Designing a Minibinder for BnaC08g15010D

A lone cysteine sits among the leucines, valines, tyrosines and scattered charges of a helical surface on BnaC08g15010D, a protein from the rosids. This surface is the target for a 70-residue minibinder of three helices. All structures and outcomes here come from computational prediction, and none has been measured at the bench.

Target sequence, which may be one domain of the protein: MTRVALLLFSSIFSVSDDLRRGSMERSKSFFKALHELKNLRPQLYSAADYCEKSYLHSEQKQMVLDNLKEYTVKALVNVVDHLGTVASKLTNLFDQQSSDVSTMELRASCVSQVNKTGIH

Starting binder: SLRERLERIKQRIESAPVVNIRAMARLLARIGDAASEVIDSDEELSEDEMYDAFYDRVEDAIDEFRREQA

Backbone model:
């Protein structure tokens, strides 16, 4: 959770920052969004794999399924609606899910994070 | 419009019961693949053609996802 959340947050924030700084001023905003989503493919595969493993070990399996569904929808929204506001909401939602479902499972799989996971 | 198409896609995902984590994981992965396939196309696509190609692939992924849930 913590490692995956940091990767997703960095990726979402970077795309949002590029869009806000005027990289979308003229045209091809959808093309730029698709290109950023293509660049996120490794993170999407990692998130999918992590969620699948978390599901197997979770005692709140339906919550894990619901969170992945919501994340999938928000990934699509980022492509269409520009990432600034949506990226902020996804980050907050993902942090909340980390505290509810994946914290113990994340610790089992990502010890290298040194437990610097803070709630902010 | 693009917004209307997005809302229909959101509804199709939201209305499907999610009982298969592997199907959900595949849906997410295939959305990323759809973006890569459109960007990496050898054809020079207009912006409208890119929209259609991406959403057509996403809708196909949702069809497969819903079949796996049924």
């Amino acid at each position: 959770m913590t490692r995956v959340a940091l990767l997703l947050f960095s990726s979402i924030f970077s795309v949002s920052d590029d869009l806000r700084r005027g990289s979308m001023e003229r045209s091809k905003s959808f093309f730029k969004a698709l290109h950023e989503l293509k660049n996120l493919r490794p993170q999407l595969y990692s998130a999918a794999d992590y969620c699948e493993k978390s599901y197997l070990h979770s005692e709140q399996k339906q919550m894990v399924l619901d969170n992945l569904k919501e994340y999938t929808v928000k990934a699509l929204v980022n492509v269409v609606d520009h990432l600034g506001t949506v990226a902020s909401k996804l980050t907050n939602l993902f942090d909340q899910q980390s505290s509810d479902v994946s914290t113990m499972e994340l610790r089992a799989s990502c010890v290298s994070q040194v437990n610097k996971t803070g709630i902010h | 419009s693009l917004r209307e198409r997005l809302e229909r896609i959101k509804q199709r995902i939201e209305s499907a019961p999610v009982v298969n984590i592997r199907a959900m994981a595949r849906l997410l992965a295939r959305i990323g693949d759809a973006a890569s396939e459109v960007i990496d196309s050898d054809e020079e696509l207009s912006e409208d053609e890119m929209y259609d190609a991406f959403y057509d692939r996403v809708e196909d992924a949702i069809d497969e996802f819903r079949r796996e849930q049924a």

Each candidate is made from the best design so far and compared with it. Substitutions are always in the binder, which begins with no reliably predicted position on the target.

1. Applied to the starting binder, Ile13Asp and Ile31Asn are together predicted to be detrimental to binding. Neither design is placed with confidence, so contacts cannot explain the loss. Both substitutions put a polar group in place of a hydrophobic helical side chain, which may impair packing within the binder or against the target.

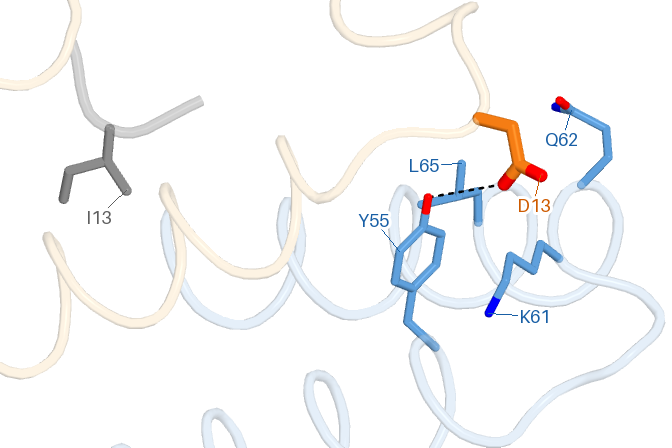
Ile13Asp near target Tyr55, Lys61, Gln62 and Leu65, with the old binder laid onto the new pose, the old side chain gray, the new one orange and target residues blue. These views use one predicted model apiece and draw its polar contacts as dashes; the description keeps to bonds found in a majority of the models.

2. The next candidate carries Lys10Tyr and Ile13Phe, and the computed verdict is that they destabilize binding. Two aromatic rings a turn apart may crowd the binder's first helix, but without a dependable pose this is conjecture.

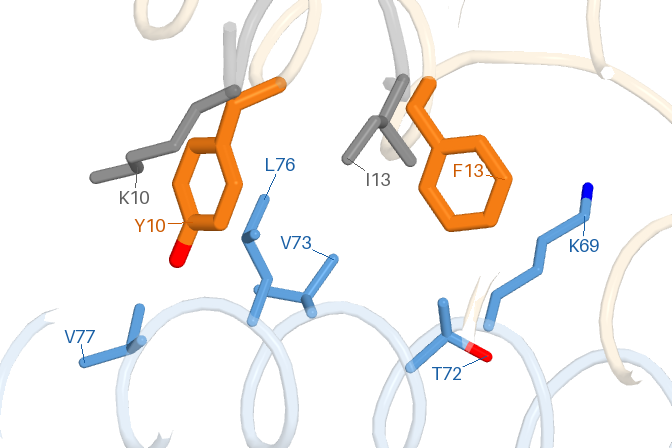
Lys10Tyr and Ile13Phe, in an overlay with target Lys69, Thr72, Val73, Leu76 and Val77.

3. Versus the best design so far, the Val19Arg candidate is predicted to be about an equally good binder. A small hydrophobic loop residue becomes long and positively charged, and the binder's placement remains uncertain.

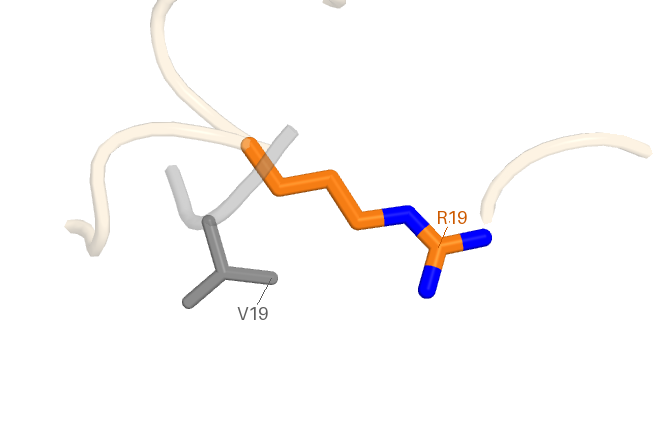
Val19Arg in overlay, with no target residue near enough to be drawn.

4. Taken together, Ile13Asp and Asp40Trp appear in the prediction to disfavor binding. Again there are no trustworthy contacts to consult. Every candidate that has replaced binder Ile13 has lost ground, which suggests that the isoleucine is useful, although each also carries a second substitution.

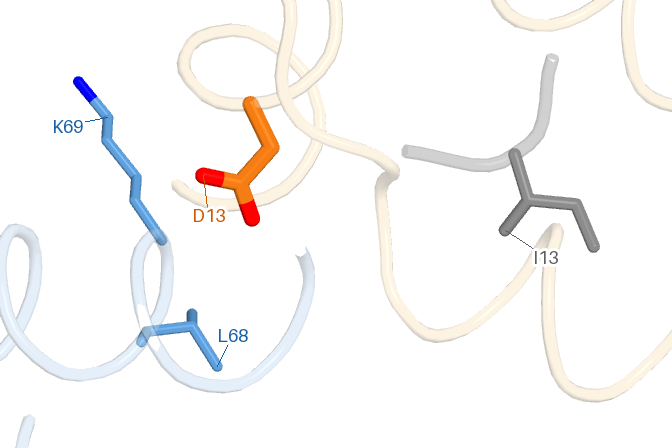
Ile13Asp, in an overlay with target Leu68 and Lys69.

5. The modelled affinity of the Val18Phe candidate, compared with that of the starting binder, is about the same. This time the binder can be placed, with the new ring in its first loop resting against target Leu65 and Lys69. The clearer pose brings no clear advantage, and the valine stays.

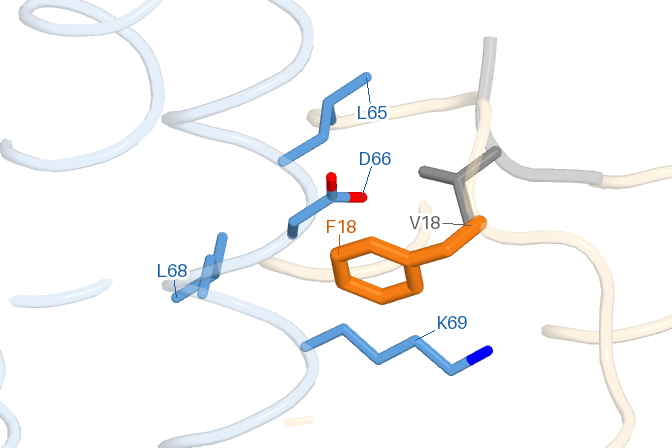
Val18Phe beside target Leu65, Asp66, Leu68 and Lys69.

6. For Ile21Val, the predicted outcome is essentially no change in affinity. The substitution trims one carbon from a branched side chain in the binder's second helix, and the pose is too uncertain to interpret.

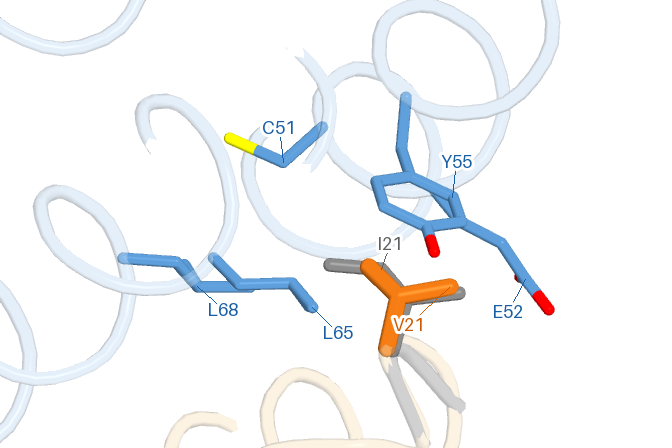
Ile21Val, in an overlay with target Cys51, Glu52, Tyr55, Leu65 and Leu68.

7. In this binder, Arg22Lys is predicted to be neutral for binding. The candidate takes a defined position, with the lysine lying against target Glu52. Either side chain offers a positive charge to that acidic neighbor, which may explain the tie. The starting binder remains the best design so far.

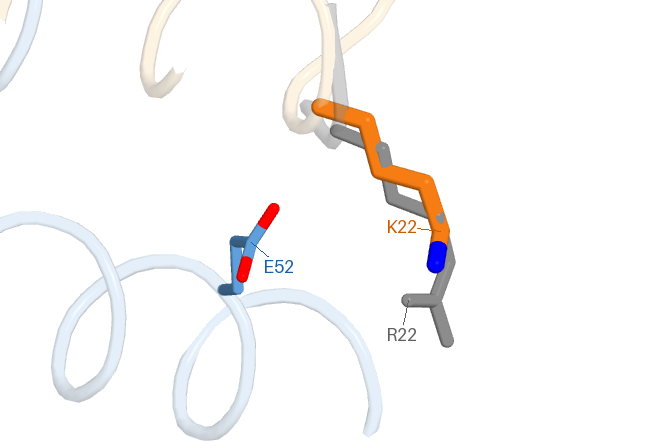
Arg22Lys next to target Glu52.

8. With Ala29Val and Ser46Thr, the computed verdict is a more stable complex. The binder now has a credible pose in which Val29, on its second helix, packs against target Tyr45, while its loop residue Thr46 makes no consistent contact. Valine offers an aromatic ring more nonpolar surface than alanine does, making it the likelier contributor, though this candidate cannot separate the two changes. Both are carried forward.

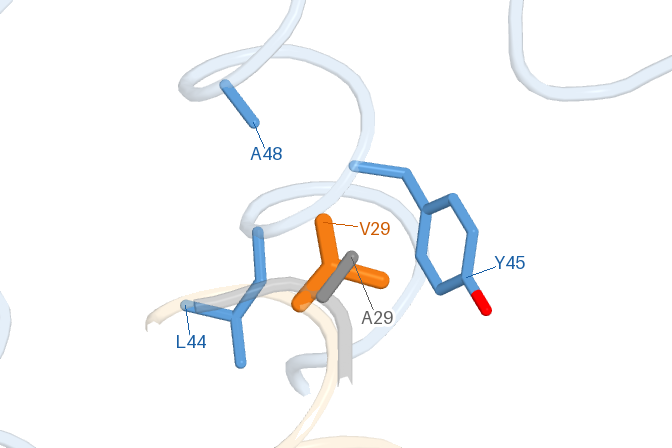
Ala29Val beside target Leu44, Tyr45 and Ala48.

9. Against the best design so far, the candidate with Met24Ala and Tyr51Phe is expected to bind about equally well. Binder Met24 reaches target Leu68, Lys69 and Thr72, whereas alanine keeps only Leu68. Either ring at binder position 51 meets target Phe30. A new contact between binder Ile13 and target Lys69 may offset the shorter side chain. Neither substitution is kept.

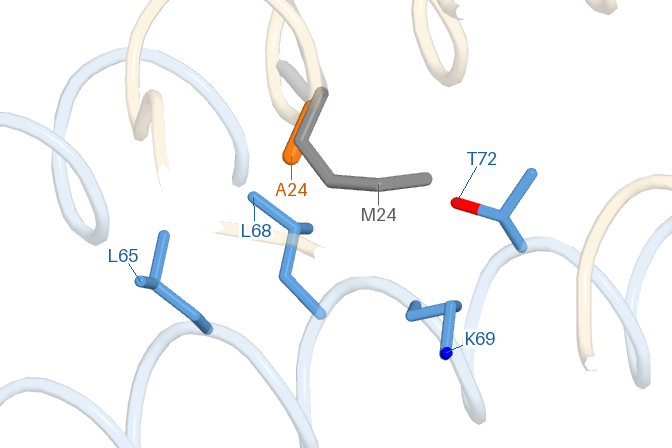
Met24Ala facing target Leu65, Leu68, Lys69 and Thr72.

10. As a pair, Lys10Ile and Tyr51Lys are predicted to favor binding. Binder Lys10 lies against target Val73 and Val77, and isoleucine retains only Val73; binder position 51 still meets target Phe30. Elsewhere, binder Val18 gains a backbone hydrogen bond to target Gln62, while binder Leu6 leaves target Val77. Isoleucine plausibly suits a valine surface better than a charged residue does, but the credit cannot be divided. Both substitutions are kept.

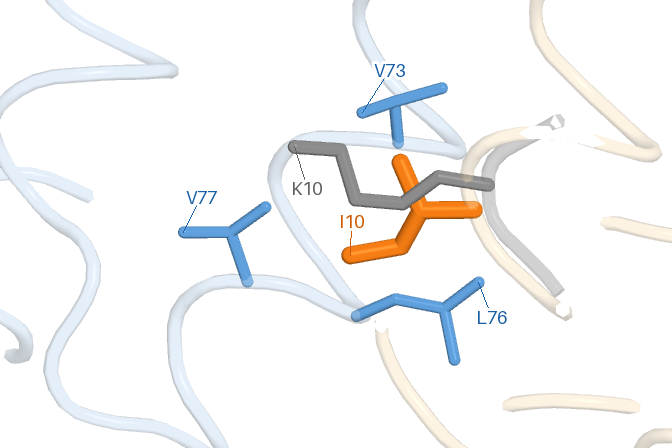
Lys10Ile, in an overlay with target Val73, Leu76 and Val77.

11. The computed affinity of the Val29Ala candidate is far lower than that of the best design so far. Alanine still touches target Tyr45, but binder Asp33 no longer packs against that ring, and binder Arg3 loses its salt bridge to target Asp81. Because binder Thr46 remains, this reversal isolates the value of Val29. Its extra bulk probably seats the helix so that other contacts can form, and the valine is retained.

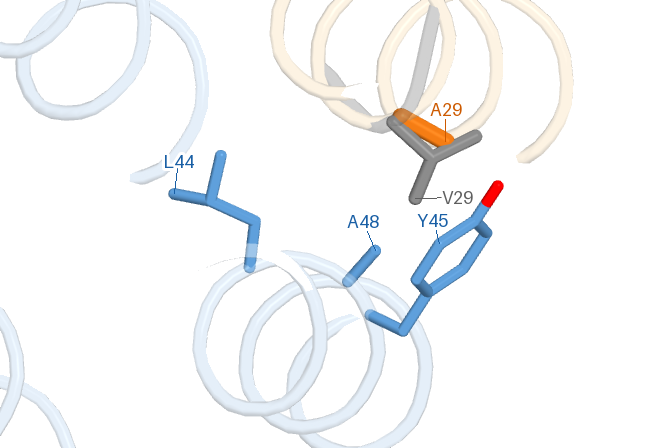
Val29Ala beside target Leu44, Tyr45 and Ala48.

12. For Phe54Leu, the predicted outcome is a large gain of affinity. The phenylalanine, on the binder's third helix, contacts target Phe30, Leu34, Leu37, Leu76 and Val79; leucine instead settles on target Val79, Val80 and Leu83. Binder Leu6, Leu28 and Val38 pick up target Leu76, Ala48 and Leu83, respectively. In exchange, binder Arg3, Glu14 and Ile21 give up target Asp81, Val73 and Cys51. The smaller side chain seems to let the helices fit the target's aliphatic surface better, even though it touches fewer residues itself. This candidate becomes the best design so far.

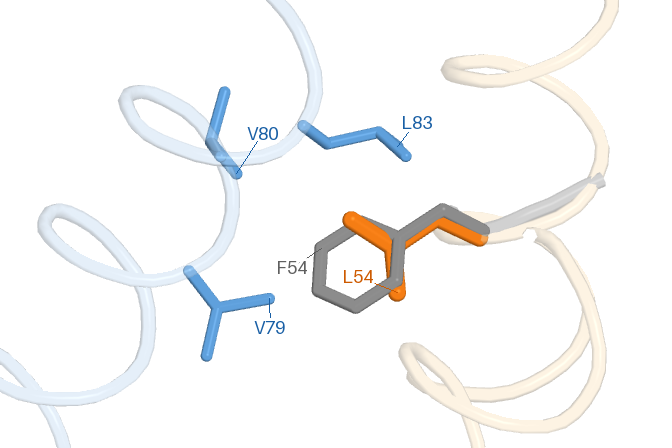
Phe54Leu, in an overlay with target Val79, Val80 and Leu83.

13. Applied to this design, Glu14Arg is predicted to be neutral for binding. The backbone hydrogen bond to target Lys69 survives, and arginine adds a salt bridge to target Glu70 and packing against target Val73. An ion pair often does little more than repay the cost of displacing water and ordering a flexible side chain, which may be the case here. The glutamate stays.

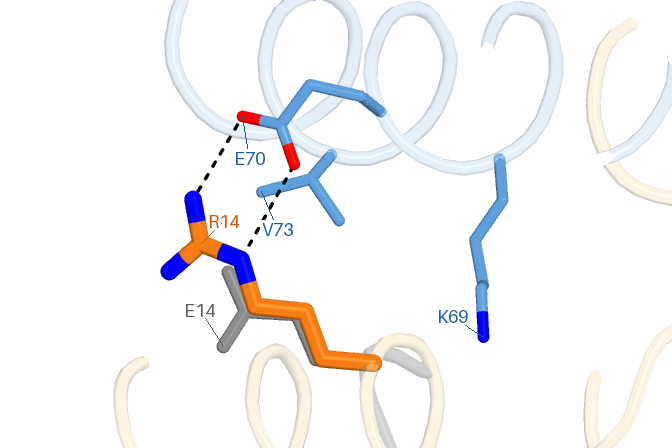
Glu14Arg with target Lys69, Glu70 and Val73.

14. Arg22Leu is combined with Ile31Met, and the computed verdict is strongly destabilizing for binding. Binder Arg22 only grazes target Glu52, whereas leucine lies against target Ala48, Cys51, Glu52 and Leu68. At binder position 31, methionine keeps target Val79 but trades Leu76 for Leu90. The whole pose changes, so these new contacts may come at the price of a better overall arrangement. Neither substitution can be blamed alone, and both are dropped.

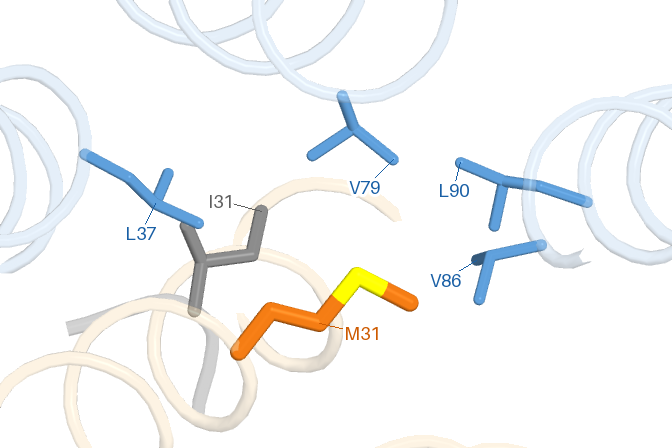
Ile31Met, in an overlay with target Leu37, Val79, Val86 and Leu90.

15. Versus the best design so far, the Leu6Val candidate is modelled as a comparable binder. The leucine, on the binder's first helix, rests on target Leu76 and Val80, while valine only brushes Val80. That packing therefore seems dispensable, but removing it offers no advantage and the leucine remains.

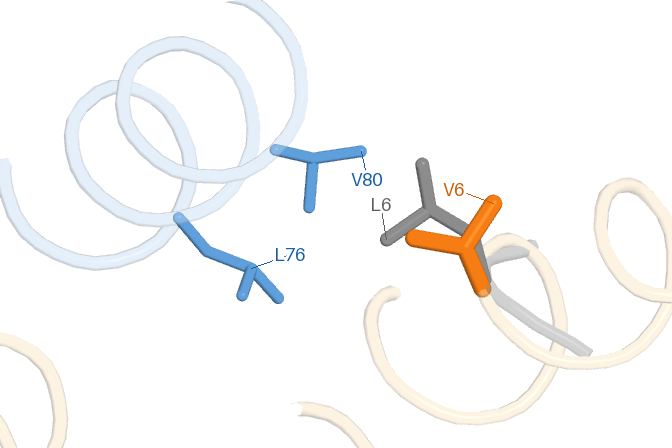
Leu6Val opposite target Leu76 and Val80.

16. Taken together, Val19Ala and Leu28Thr are predicted to disfavor binding. Binder position 19 stays at the fringe, near target Leu65. Binder Leu28 nestles among target Leu44, Ala48, Tyr71 and Thr72; threonine keeps the first two and hydrogen-bonds to Thr72, but loses Tyr71. Binder Ile21, Ala25 and Ala35 gain contacts, while binder Ile39 and Leu54 lose target Val86 and Val80, respectively. A short polar side chain probably fills this largely nonpolar pocket poorly, although its effect is not isolated. The pair is set aside.

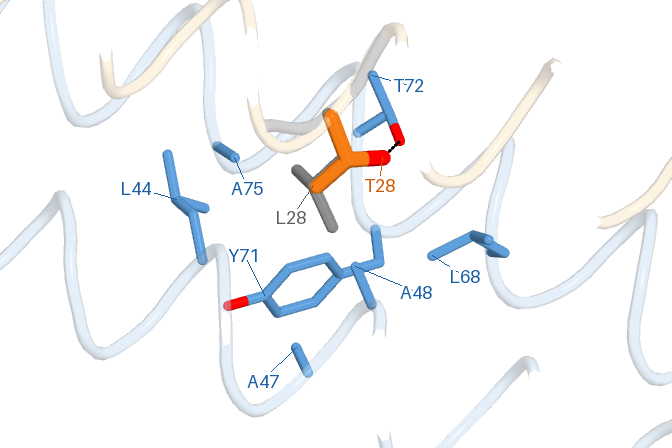
Leu28Thr among target Leu44, Ala48, Tyr71, Thr72 and their neighbors.

17. The expected affinity of the Leu6Phe candidate is much lower than that of the best design so far. The ring keeps target Leu76 and Val80 and adds Val77. Other contacts appear along the first helix, including the salt bridge from binder Arg3 to target Asp81. On the second helix, however, binder Leu28, Val38 and Ile39 lose target Ala48, Leu83 and Leu37, respectively. Since valine is tolerated here, excess bulk is the likely problem, perhaps tilting the second helix away. Leucine is retained.

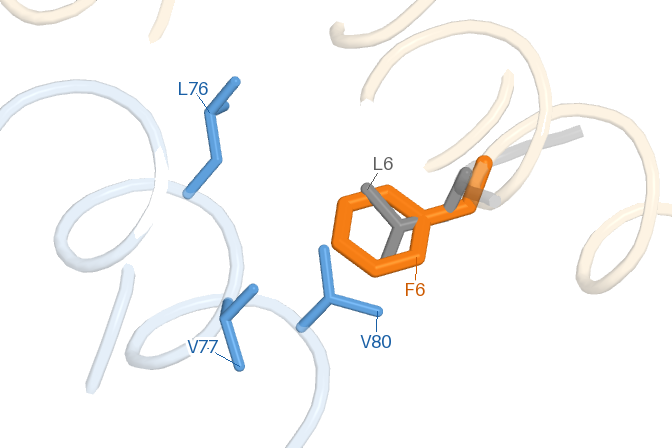
Leu6Phe, in an overlay with target Leu76, Val77 and Val80.

18. For Val18Ser with Met24Ala, the predicted outcome is a large loss of affinity. Beforehand, binder Val18 packs against target Leu65 and Lys69 and makes a backbone hydrogen bond to Gln62, while binder Met24 covers target Leu68, Lys69 and Thr72. Afterward, the binder cannot be placed reliably. Met24Ala is tolerated in candidate 9, in a different setting, so the cause may be the serine or the removal of two hydrophobic groups from the same patch. Neither substitution is adopted.

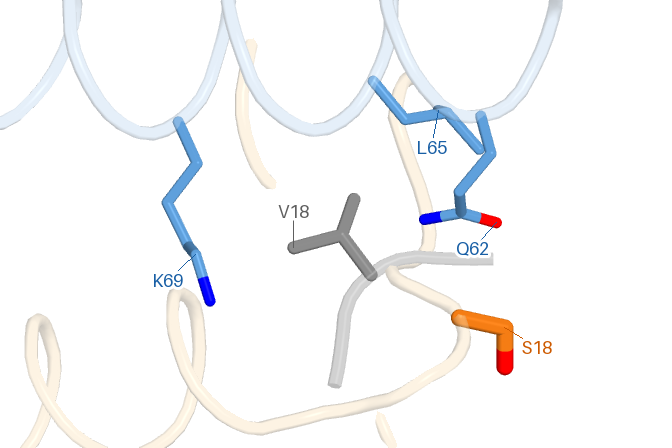
Val18Ser near target Gln62, Leu65 and Lys69, with the candidate laid onto the earlier design's pose.

19. Applied together, Val38Ala and Lys51His are predicted to be neutral for binding. Alanine preserves the valine's contact with target Leu83, and histidine packs against that same leucine, where lysine merely skims target Val80, Leu83 and Gly84. Binder Ala35 gains target Val79, and binder Ile39 exchanges target Val86 for Lys38. These small adjustments appear to balance, and the pair is not carried forward.

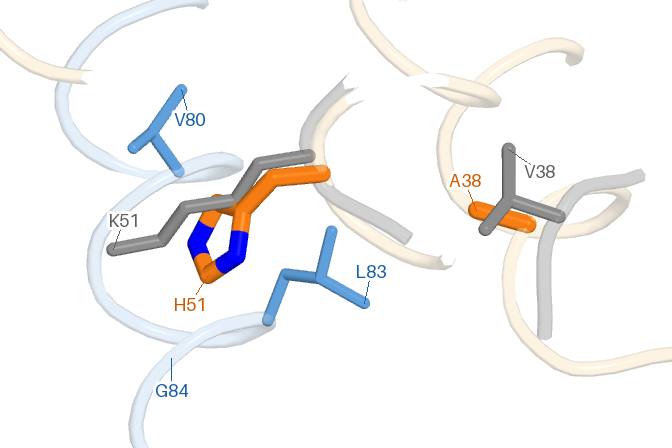
Val38Ala and Lys51His around target Val80, Leu83 and Gly84.

The best design overall is candidate 12, which carries Lys10Ile, Ala29Val, Ser46Thr, Tyr51Lys and Phe54Leu. It is predicted to bind far better than the starting binder, and its interface is modelled with confidence.

Final binder: SLRERLERIIQRIESAPVVNIRAMARLLVRIGDAASEVIDSDEELTEDEMKDALYDRVEDAIDEFRREQA

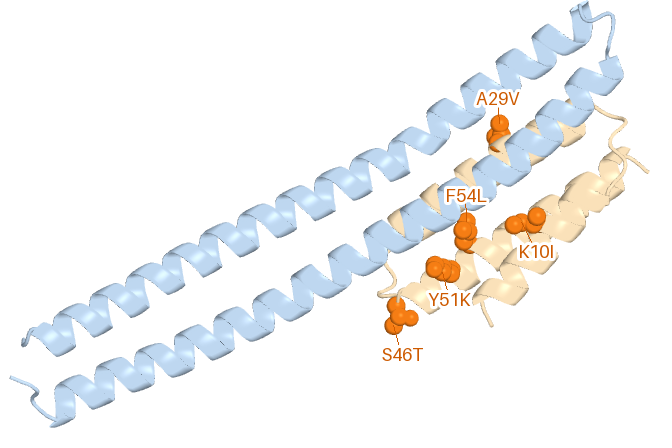
The final complex, with the target pale blue, the binder pale orange and the side chains that differ from the start shown as orange spheres.

Against this target, the predictions favor medium-sized aliphatic side chains spread over all three binder helices. The clearest preferences are valine over alanine at binder position 29, against target Tyr45, and leucine over phenylalanine at binder position 54, against target Val79, Val80 and Leu83. Paired substitutions give less direct support to binder Ile10 and Ile13 near target Val73, binder Leu28 in the pocket by target Tyr71, and binder Ile31 on target Leu76 and Val79. They also suggest keeping hydrophobic cover from binder Val18 and Met24 over target Leu65, Leu68 and Lys69.

Polar contacts border this surface in the final model. Binder Asp33 pairs with target Arg41 and hydrogen-bonds to Tyr45, and binder Asp40 pairs with target Lys38. Backbone hydrogen bonds link binder Glu14 and Ala16 to target Lys69, and binder Val18 to target Gln62. The separate worth of these contacts is untested.

The predictions argue against phenylalanine at binder positions 6 and 54. With less certainty about the individual cause, they also disfavor polar residues at binder positions 13, 18, 28 and 31, and the combination of Arg22Leu with Ile31Met. An extra local contact does not reliably raise predicted affinity, and the favored side chain appears to be the one that lets the rest of the interface stay seated.